Scientist: The target is the F subunit of a vacuolar H+-transporting two-sector ATPase from Pseudomonadota: MQAVAFIGDELSATGFRLAGAAVFIVPPSEAGEALETARAESELVLIAAAHARTVSADLLDEALRSVRPLTVVVEDVLSRQPPPDLELEMRRALGVEIA

The starting binder is a nanobody: QVQLVESGGGPVEAGGSLRLSCAASGRTSGIRFMAWFRQAPGKEREFLSVLDLKKDTTSIADSVKGRFTMSRDPAKITVYLQMNGLKPEDTAVYYCAATTQWFSPKQVSPSLFDDWGQGTQVTVSS

Structure prediction before any mutation:
Amino acid sequence: MQAVAFIGDELSATGFRLAGAAVFIVPPSEAGEALETARAESELVLIAAAHARTVSADLLDEALRSVRPLTVVVEDVLSRQPPPDLELEMRRALGVEIA
Amino acid sequence: QVQLVESGGGPVEAGGSLRLSCAASGRTSGIRFMAWFRQAPGKEREFLSVLDLKKDTTSIADSVKGRFTMSRDPAKITVYLQMNGLKPEDTAVYYCAATTQWFSPKQVSPSLFDDWGQGTQVTVSS
């Protein structure tokens, strides 16, 4: 059982991967299978909003109502306005030095 | 980074068997899938088999089903490809590959894998 899983695109997953989350980098069309798999393996599942929109209503409702594992829909802040610390971590991971 | 080292290749007569090994070292704790591919001269890399290290399940390409089997050593990050009933058309460089990301096993391609071994030559004589 892993502690945290993140489902989303590669850019959004970068910070979660660095923090130790298991990453499910999939197109939104595969989000349902990714969500089912992540829920079986993790205590907390984070799913990007774009991916959550493509999951069947029944599966998503079950995931959000469940207390074990917990599932949280997260906004894709990275593709619009990433937090400064996340932006800094992304640049370091790509080998670009910044203050 | 993950280092992958294949071994066990070499010449073999048609109908014979070989067992390939791939040992992973370095940052291996995050590896989700390991796979075998092969590349014959002038051809693209062909998917053979993939192992989900977390679920301990395998999938194998139809072209080698019944002849090739993938397995792992539970004590270390080492995977094997048992190849039986070898044919001259199995002659190729065999590669081990690994990735940390999950993907749906519906369609496995080389682009899904981040780390690759150097390859081991298998040559099947008639």

Numbering each chain sequentially, how does it sit?

Colleague: In CDR3, W102 makes a backbone hydrogen bond with the target's strand at V23 and rests against target F24, V26, E33, A34 and T37. Binder S104 hydrogen-bonds to target E33. R32 in CDR1 forms a salt bridge with the target's helical E41, which K54 in CDR2 also touches. None of these binders has been made or tested, so every structure and outcome is a prediction.

Scientist: Suppose someone swaps in G30R. Would that be an upgrade for binding?

Colleague: Yes, a predicted upgrade. The CDR1 glycine has no lasting contact, whereas arginine reaches target G20 and hydrogen-bonds to the backbone of target A21. G30R joins the parent sequence, the best design so far, on which each new variant is built.

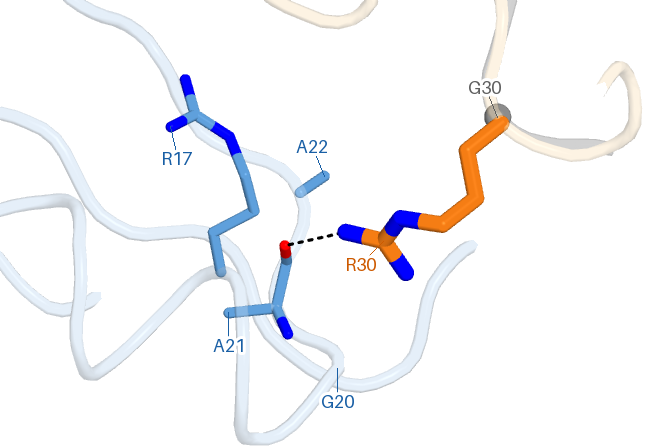
G30R near target R17, G20, A21 and A22, with the old side chain gray, the new one orange and target residues blue. Here and below, any dashes link polar atoms that lie close in one sampled model; only those that persist from model to model count as bonds in the text.

Scientist: Should Q101I count as a downgrade from the parent sequence?

Colleague: No, it is modelled as an upgrade, and it stays. In CDR3, glutamine touches only target I25, while isoleucine also contacts R17 and V23. A branched hydrocarbon plausibly suits those nonpolar strand residues and the arginine's stem. Binder D114 also gains a salt bridge with target R17.

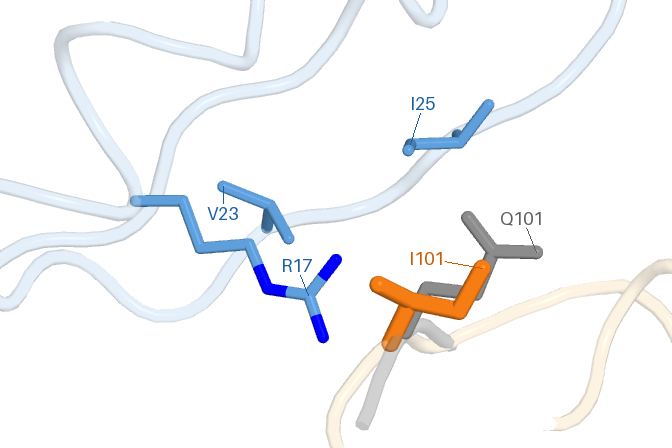
Q101I beside target R17, V23 and I25.

Scientist: Is it a worse binder after T100D/W102Y?

Colleague: No, it is predicted to bind better, and both CDR3 edits carry forward. Aspartate turns threonine's hydrogen bond with target R17 into a salt bridge. Tyrosine keeps tryptophan's backbone bonds to target V23 and I25 and its packing against F24 and V26, but gives up E33, A34 and T37. Binder K55 now touches target T37, while binder K54 and S104 lose target E41 and E33, respectively. This variant alone cannot divide the credit.

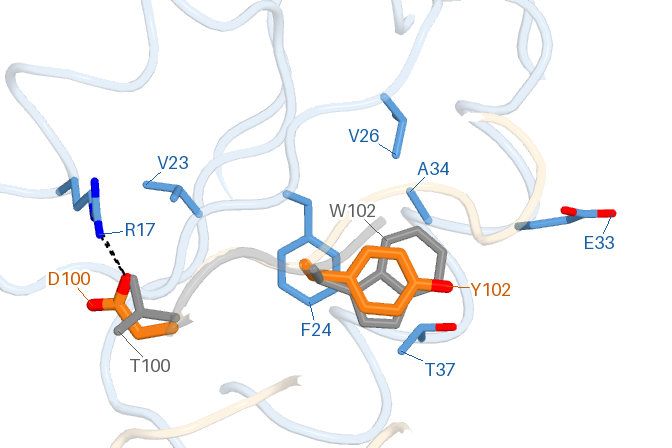
T100D/W102Y with target R17, V23, F24, V26, E33, A34 and T37.

Scientist: Will the target be bound less tightly after R32F?

Colleague: Yes, less tightly by prediction, so arginine stays. Phenylalanine lies against target F24 and E41 but has no charge for the salt bridge. Binder Y102 picks up target A34, while binder K55 loses its hydrogen bond and packing with target T37. The new packing apparently cannot cover those losses.

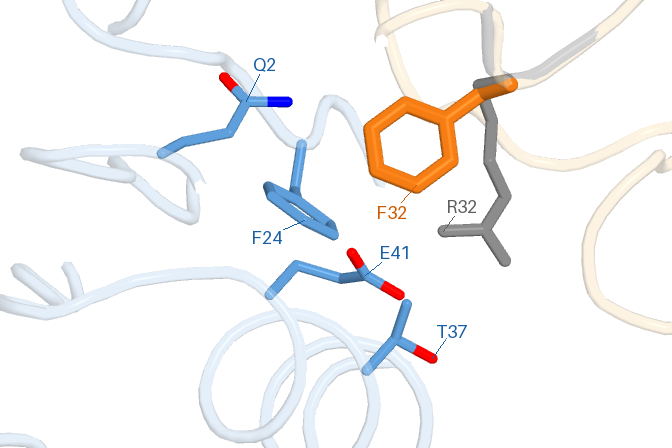
R32F near target Q2, F24, T37 and E41, with the old binder laid onto the new pose.

Scientist: Does binding get worse or better with R32K/S111G?

Colleague: Worse, the prediction says, and neither edit stays. Lysine keeps the salt bridge to target E41, and glycine removes a CDR3 serine that only grazes target E10. Binder S104 gains a backbone bond to target I25, but binder K55 again loses target T37. Lysine may be an imperfect substitute for arginine, or glycine may loosen the loop.

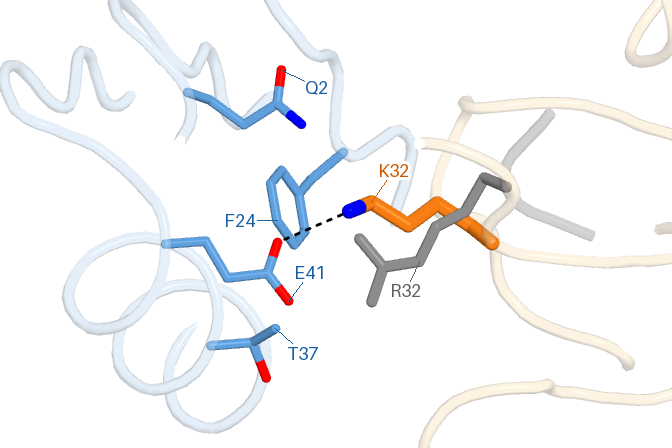
R32K near target Q2, F24, T37 and E41.

Scientist: Suppose we take R32L. Is that an upgrade?

Colleague: No, a computed downgrade, so it is set aside. Leucine cannot pair with target E41 and finds no stable contact in exchange. The link from binder K55 to target T37 goes too, suggesting that R32 helps position CDR2.

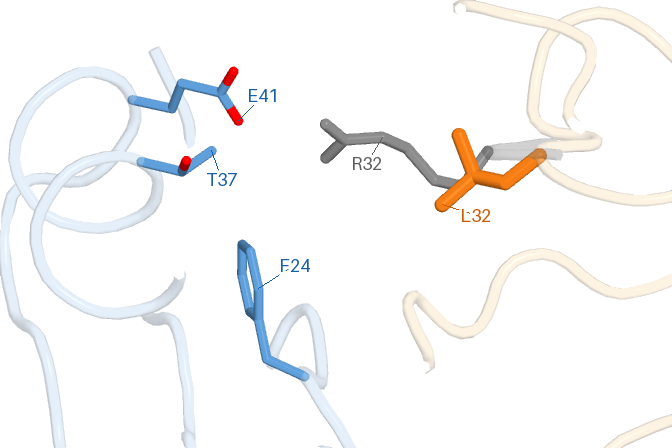
R32L near target F24, T37 and E41.

Scientist: Should the reversal Y102W be considered a downgrade?

Colleague: No, essentially a lateral move in the prediction, and tyrosine stays. Tryptophan keeps the backbone bonds and regains target E33, A34 and T37. Binder K54 returns to target E41, while binder K55 stops packing against target T37. Since either ring serves, T100D probably supplies the earlier pair's gain.

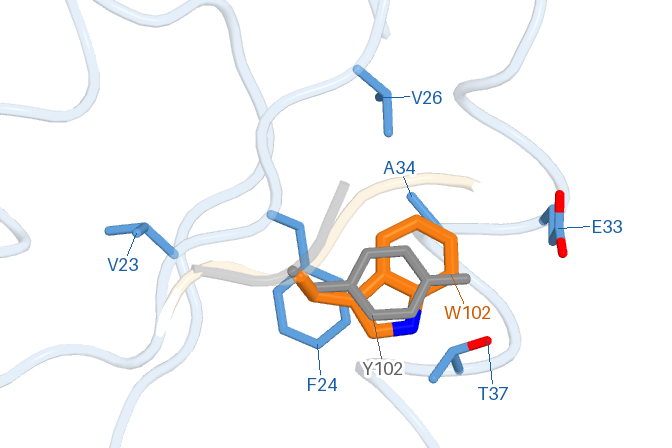
Y102W against target V23, F24, V26, E33, A34 and T37.

Scientist: Is the binder worse after S111H?

Colleague: No, it is expected to bind better, so histidine joins the parent sequence. Serine hardly reaches the target's helical E10, whereas the longer histidine hydrogen-bonds to it, a likely source of the gain. Binder R30 also adds a hydrogen bond to the backbone of target G20.

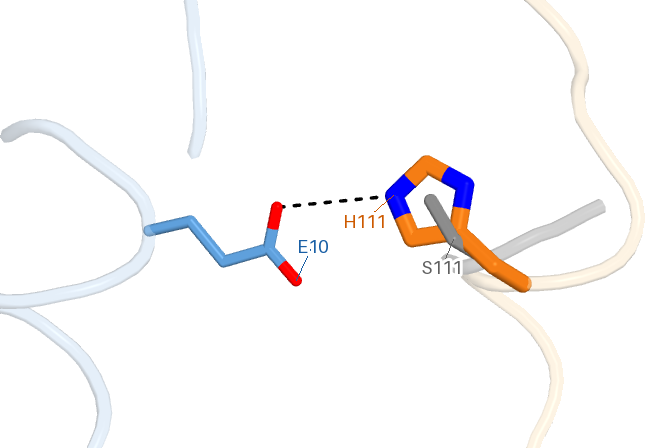
S111H beside target E10.

Scientist: Will the target be held less tightly after S109K?

Colleague: No, about equally tightly, as modelled. Neither serine nor lysine at this CDR3 position keeps any contact with the target, so the added charge has no evident partner. The parent sequence is unchanged.

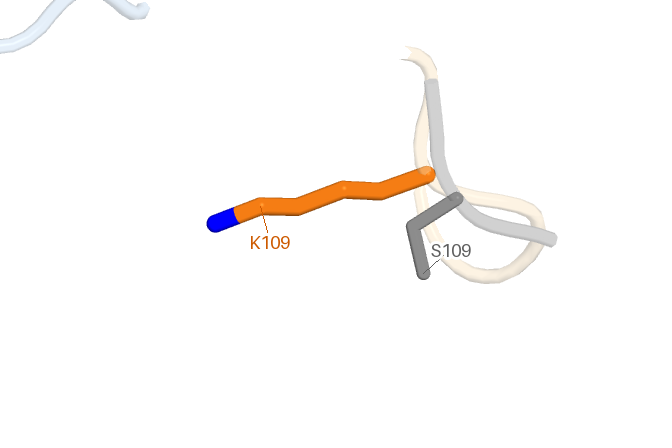
S109K, with no target residue close enough to be drawn.

Scientist: With H111 in place, does R32F make binding worse or better?

Colleague: Worse, by prediction, and it is not kept. The ring trades the salt bridge to target E41 for packing against target F24 and T37. Binder K54 and K55 form salt bridges with target E41 and E33, respectively, and binder R30 shifts from target G20 to Q2. But K55 loses target T37, and the rearranged contacts seem not to compensate.

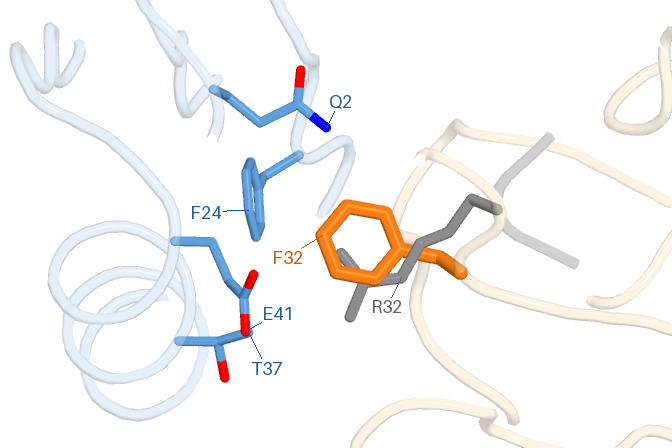
R32F near target Q2, F24, T37 and E41.

Scientist: Would swapping in R32P be an upgrade?

Colleague: No, a predicted downgrade, so R32 remains. Proline loses the salt bridge, holds no target contact and may constrain the CDR1 backbone. Binder R30 loses its bond to target G20, and binder K55 lets go of target T37.

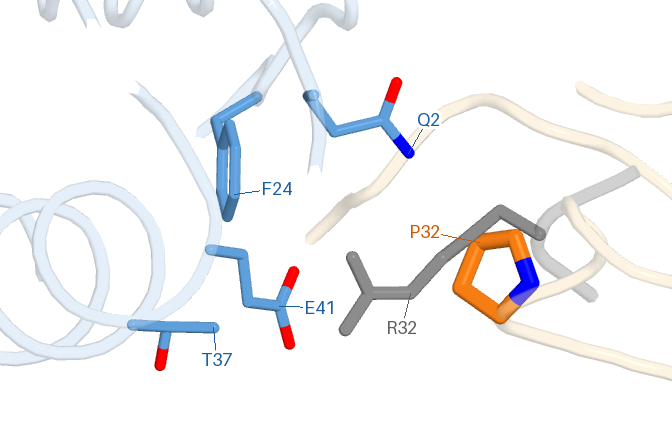
R32P near target Q2, F24, T37 and E41.

Scientist: Is F103I/S109K a downgrade from the parent sequence?

Colleague: No, a computed upgrade, and both edits carry forward. Like phenylalanine, isoleucine in this CDR3 spot only brushes target I25 and V26, and K109 still has no partner. Elsewhere, binder Y102 gains target T37 and binder L112 settles against target E10 and I25, though binder R30 loses its bond to target G20. Because S109K alone changes little, F103I is the likelier cause, perhaps by letting the loop seat differently.

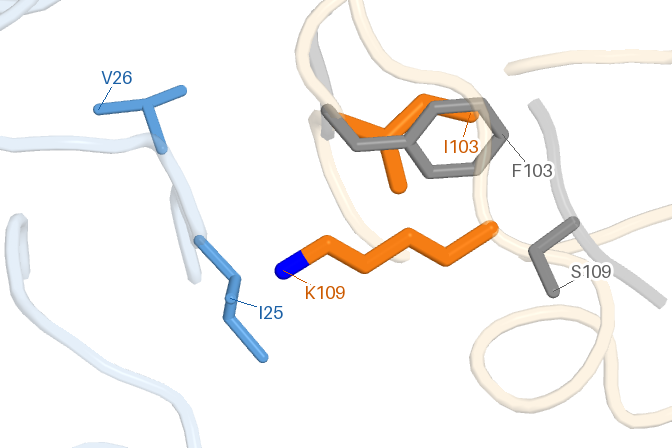
F103I/S109K, with target I25 and V26.

Scientist: Is this a worse binder after I101T/H111Y?

Colleague: Yes, it is predicted to bind far worse, and both edits are dropped. Threonine still touches target V23 and I25 but hydrogen-bonds to R17 instead of packing against it. Tyrosine loses histidine's hydrogen bond and only skims target E10. Binder L112 also loses target E10, and binder D114 its salt bridge with target R17. Both sites are disturbed, so neither edit can take the blame alone.

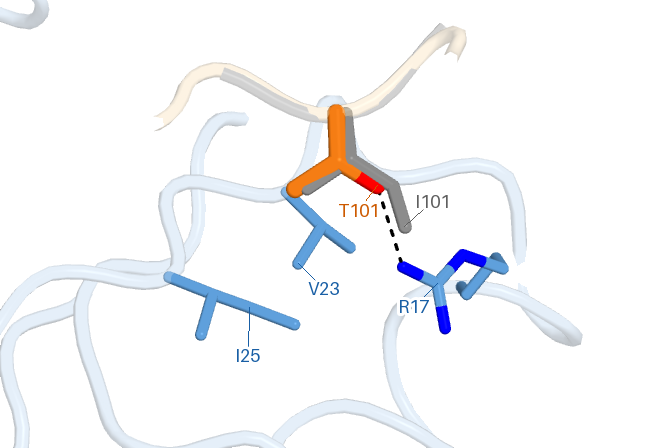
I101T beside target R17, V23 and I25.

Scientist: Will the target be bound less tightly after R30S?

Colleague: No, about as tightly in the prediction, and R30 stays. In this parent sequence the arginine no longer has a lasting target contact, and serine makes none either. Its early benefit seems to depend on the rest of the design.

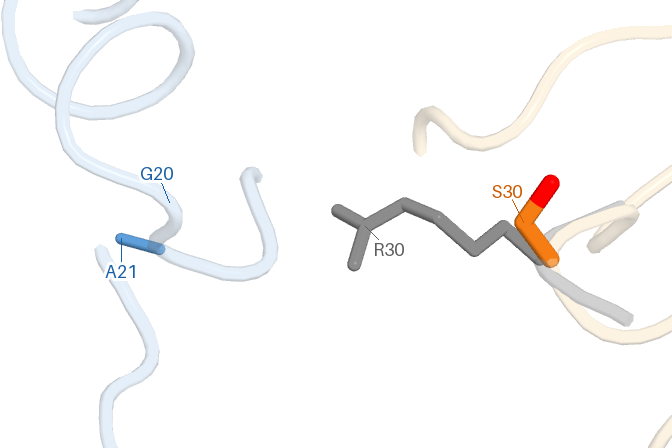
R30S near target G20 and A21.

Scientist: Does binding get worse or better with R32H?

Colleague: Far worse, as modelled, so it is not adopted. Histidine is shorter than arginine and usually uncharged, and it loses target E41. Binder K55 loses target T37, and binder L112 loses target E10. New packing by binder Q107 against target P27, and by binder H111 against target E10, apparently falls well short.

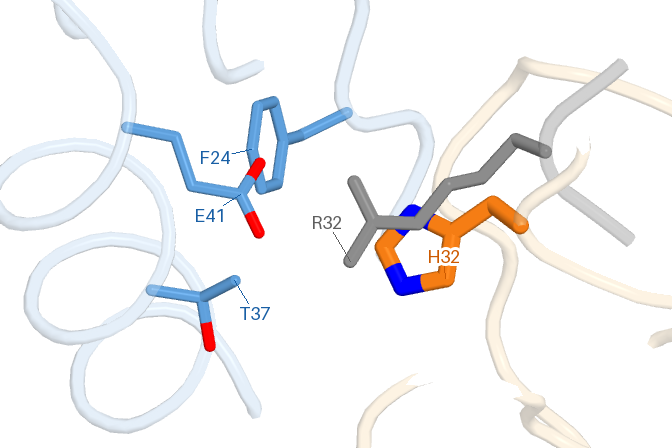
R32H near target F24, T37 and E41.

Scientist: Suppose someone tries I101W/S104F. Would that be an upgrade?

Colleague: No, a large predicted downgrade, and neither is kept. In the parent sequence, I101 fits against target R17, V23 and I25, and S104 hydrogen-bonds to the target's loop residue E30. The variant has no reliable pose, so its contacts cannot explain the result. Crowding by either ring, or losing serine's hydroxyl, is only a guess.

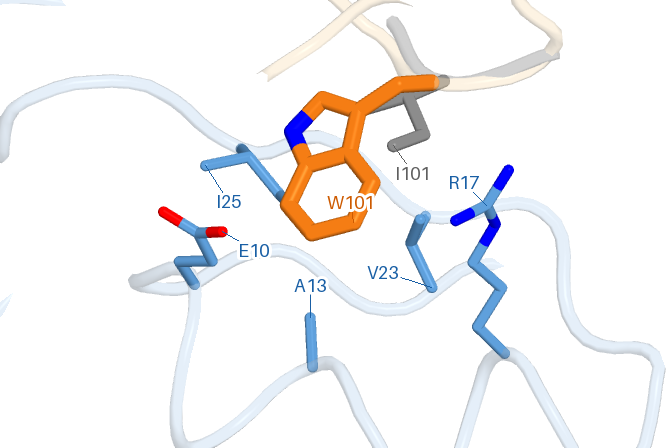
I101W near target E10, A13, R17, V23 and I25, with the variant laid onto the earlier design's pose.

Scientist: Should R32K/I101Y be considered a downgrade?

Colleague: Yes, a large one by prediction, so the parent sequence stands. Tyrosine keeps isoleucine's partners and adds a hydrogen bond to target R17, but here lysine fails to hold target E41. Binder K55 moves from target T37 to a salt bridge with E33. Binder Y102 leaves target V26 and hydrogen-bonds to E41, and binder S104 touches target P27. The interface seems to shift unfavorably, and either edit could be responsible.

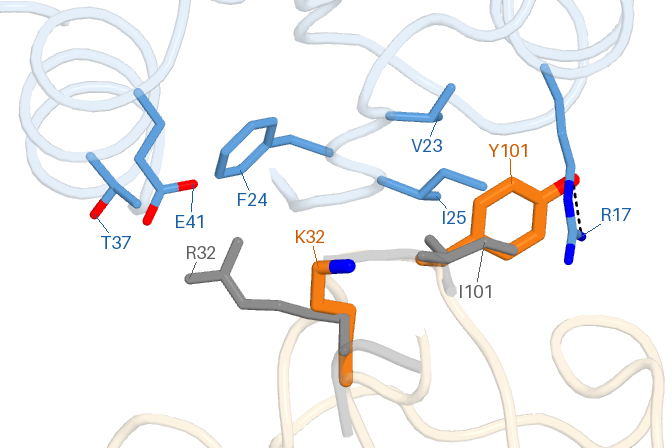
R32K/I101Y with target R17, V23, F24, I25, T37 and E41.

Scientist: Is the binder worse after K54Y/K55I?

Colleague: Yes, it is expected to bind worse, and both CDR2 lysines stay. Y54 hydrogen-bonds to target Q2 instead of resting against E41, while I55 loses lysine's hydrogen bond and packing with target T37. Binder Y102 also loses target T37, and binder L112 loses target I25. Removing positive charge near an acidic helix may contribute, though the edits cannot be separated.

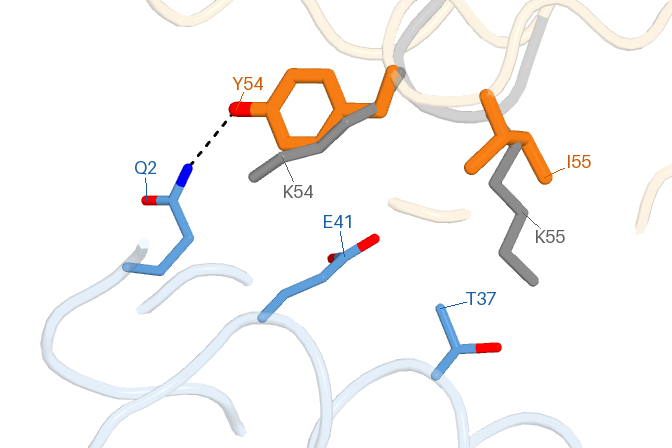
K54Y/K55I near target Q2, T37 and E41.

Scientist: Which design comes out best overall?

Colleague: The one carrying G30R/T100D/Q101I/W102Y/F103I/S109K/S111H, which is predicted to bind far better than the start and has a confidently modelled interface: QVQLVESGGGPVEAGGSLRLSCAASGRTSRIRFMAWFRQAPGKEREFLSVLDLKKDTTSIADSVKGRFTMSRDPAKITVYLQMNGLKPEDTAVYYCAATDIYISPKQVKPHLFDDWGQGTQVTVSS

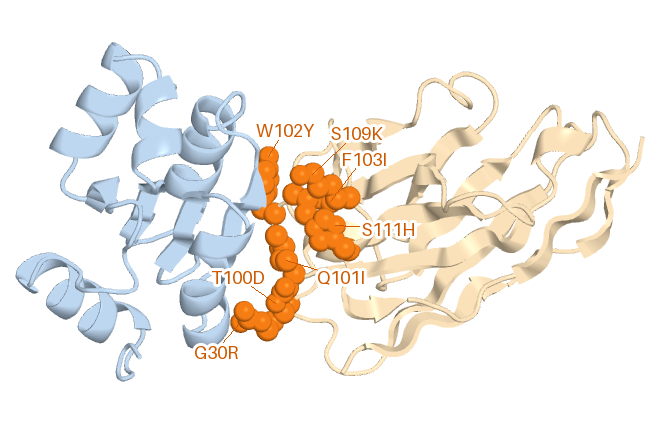
The whole final complex, with the target pale blue, the binder pale orange and side chains that differ from the start as orange spheres.

Scientist: So what does this target want from a binder?

Colleague: The predictions favor a CDR3 whose backbone pairs with the target's strand at V23 and I25. Binder position 102 takes tyrosine or tryptophan against target F24 and V26, and position 101 suits a compact hydrophobic isoleucine against target R17, V23 and I25, supported by binder L112.

Around that core, they favor complementary polar groups: binder D100 and D114 for target R17, H111 for target E10, and S104 for target E30. On the target's other helix, E41 is best met by binder R32, with K54 alongside and K55 bonding to target T37. Isoleucine at binder 103 may help indirectly, while positions 30 and 109 appear tolerant.

They argue most firmly against replacing R32, since every substitution tried also breaks K55's hold on target T37. They also disfavor threonine or large rings at 101, glycine or tyrosine at 111, phenylalanine at 104 and removing the CDR2 lysines, though that evidence comes only from paired edits.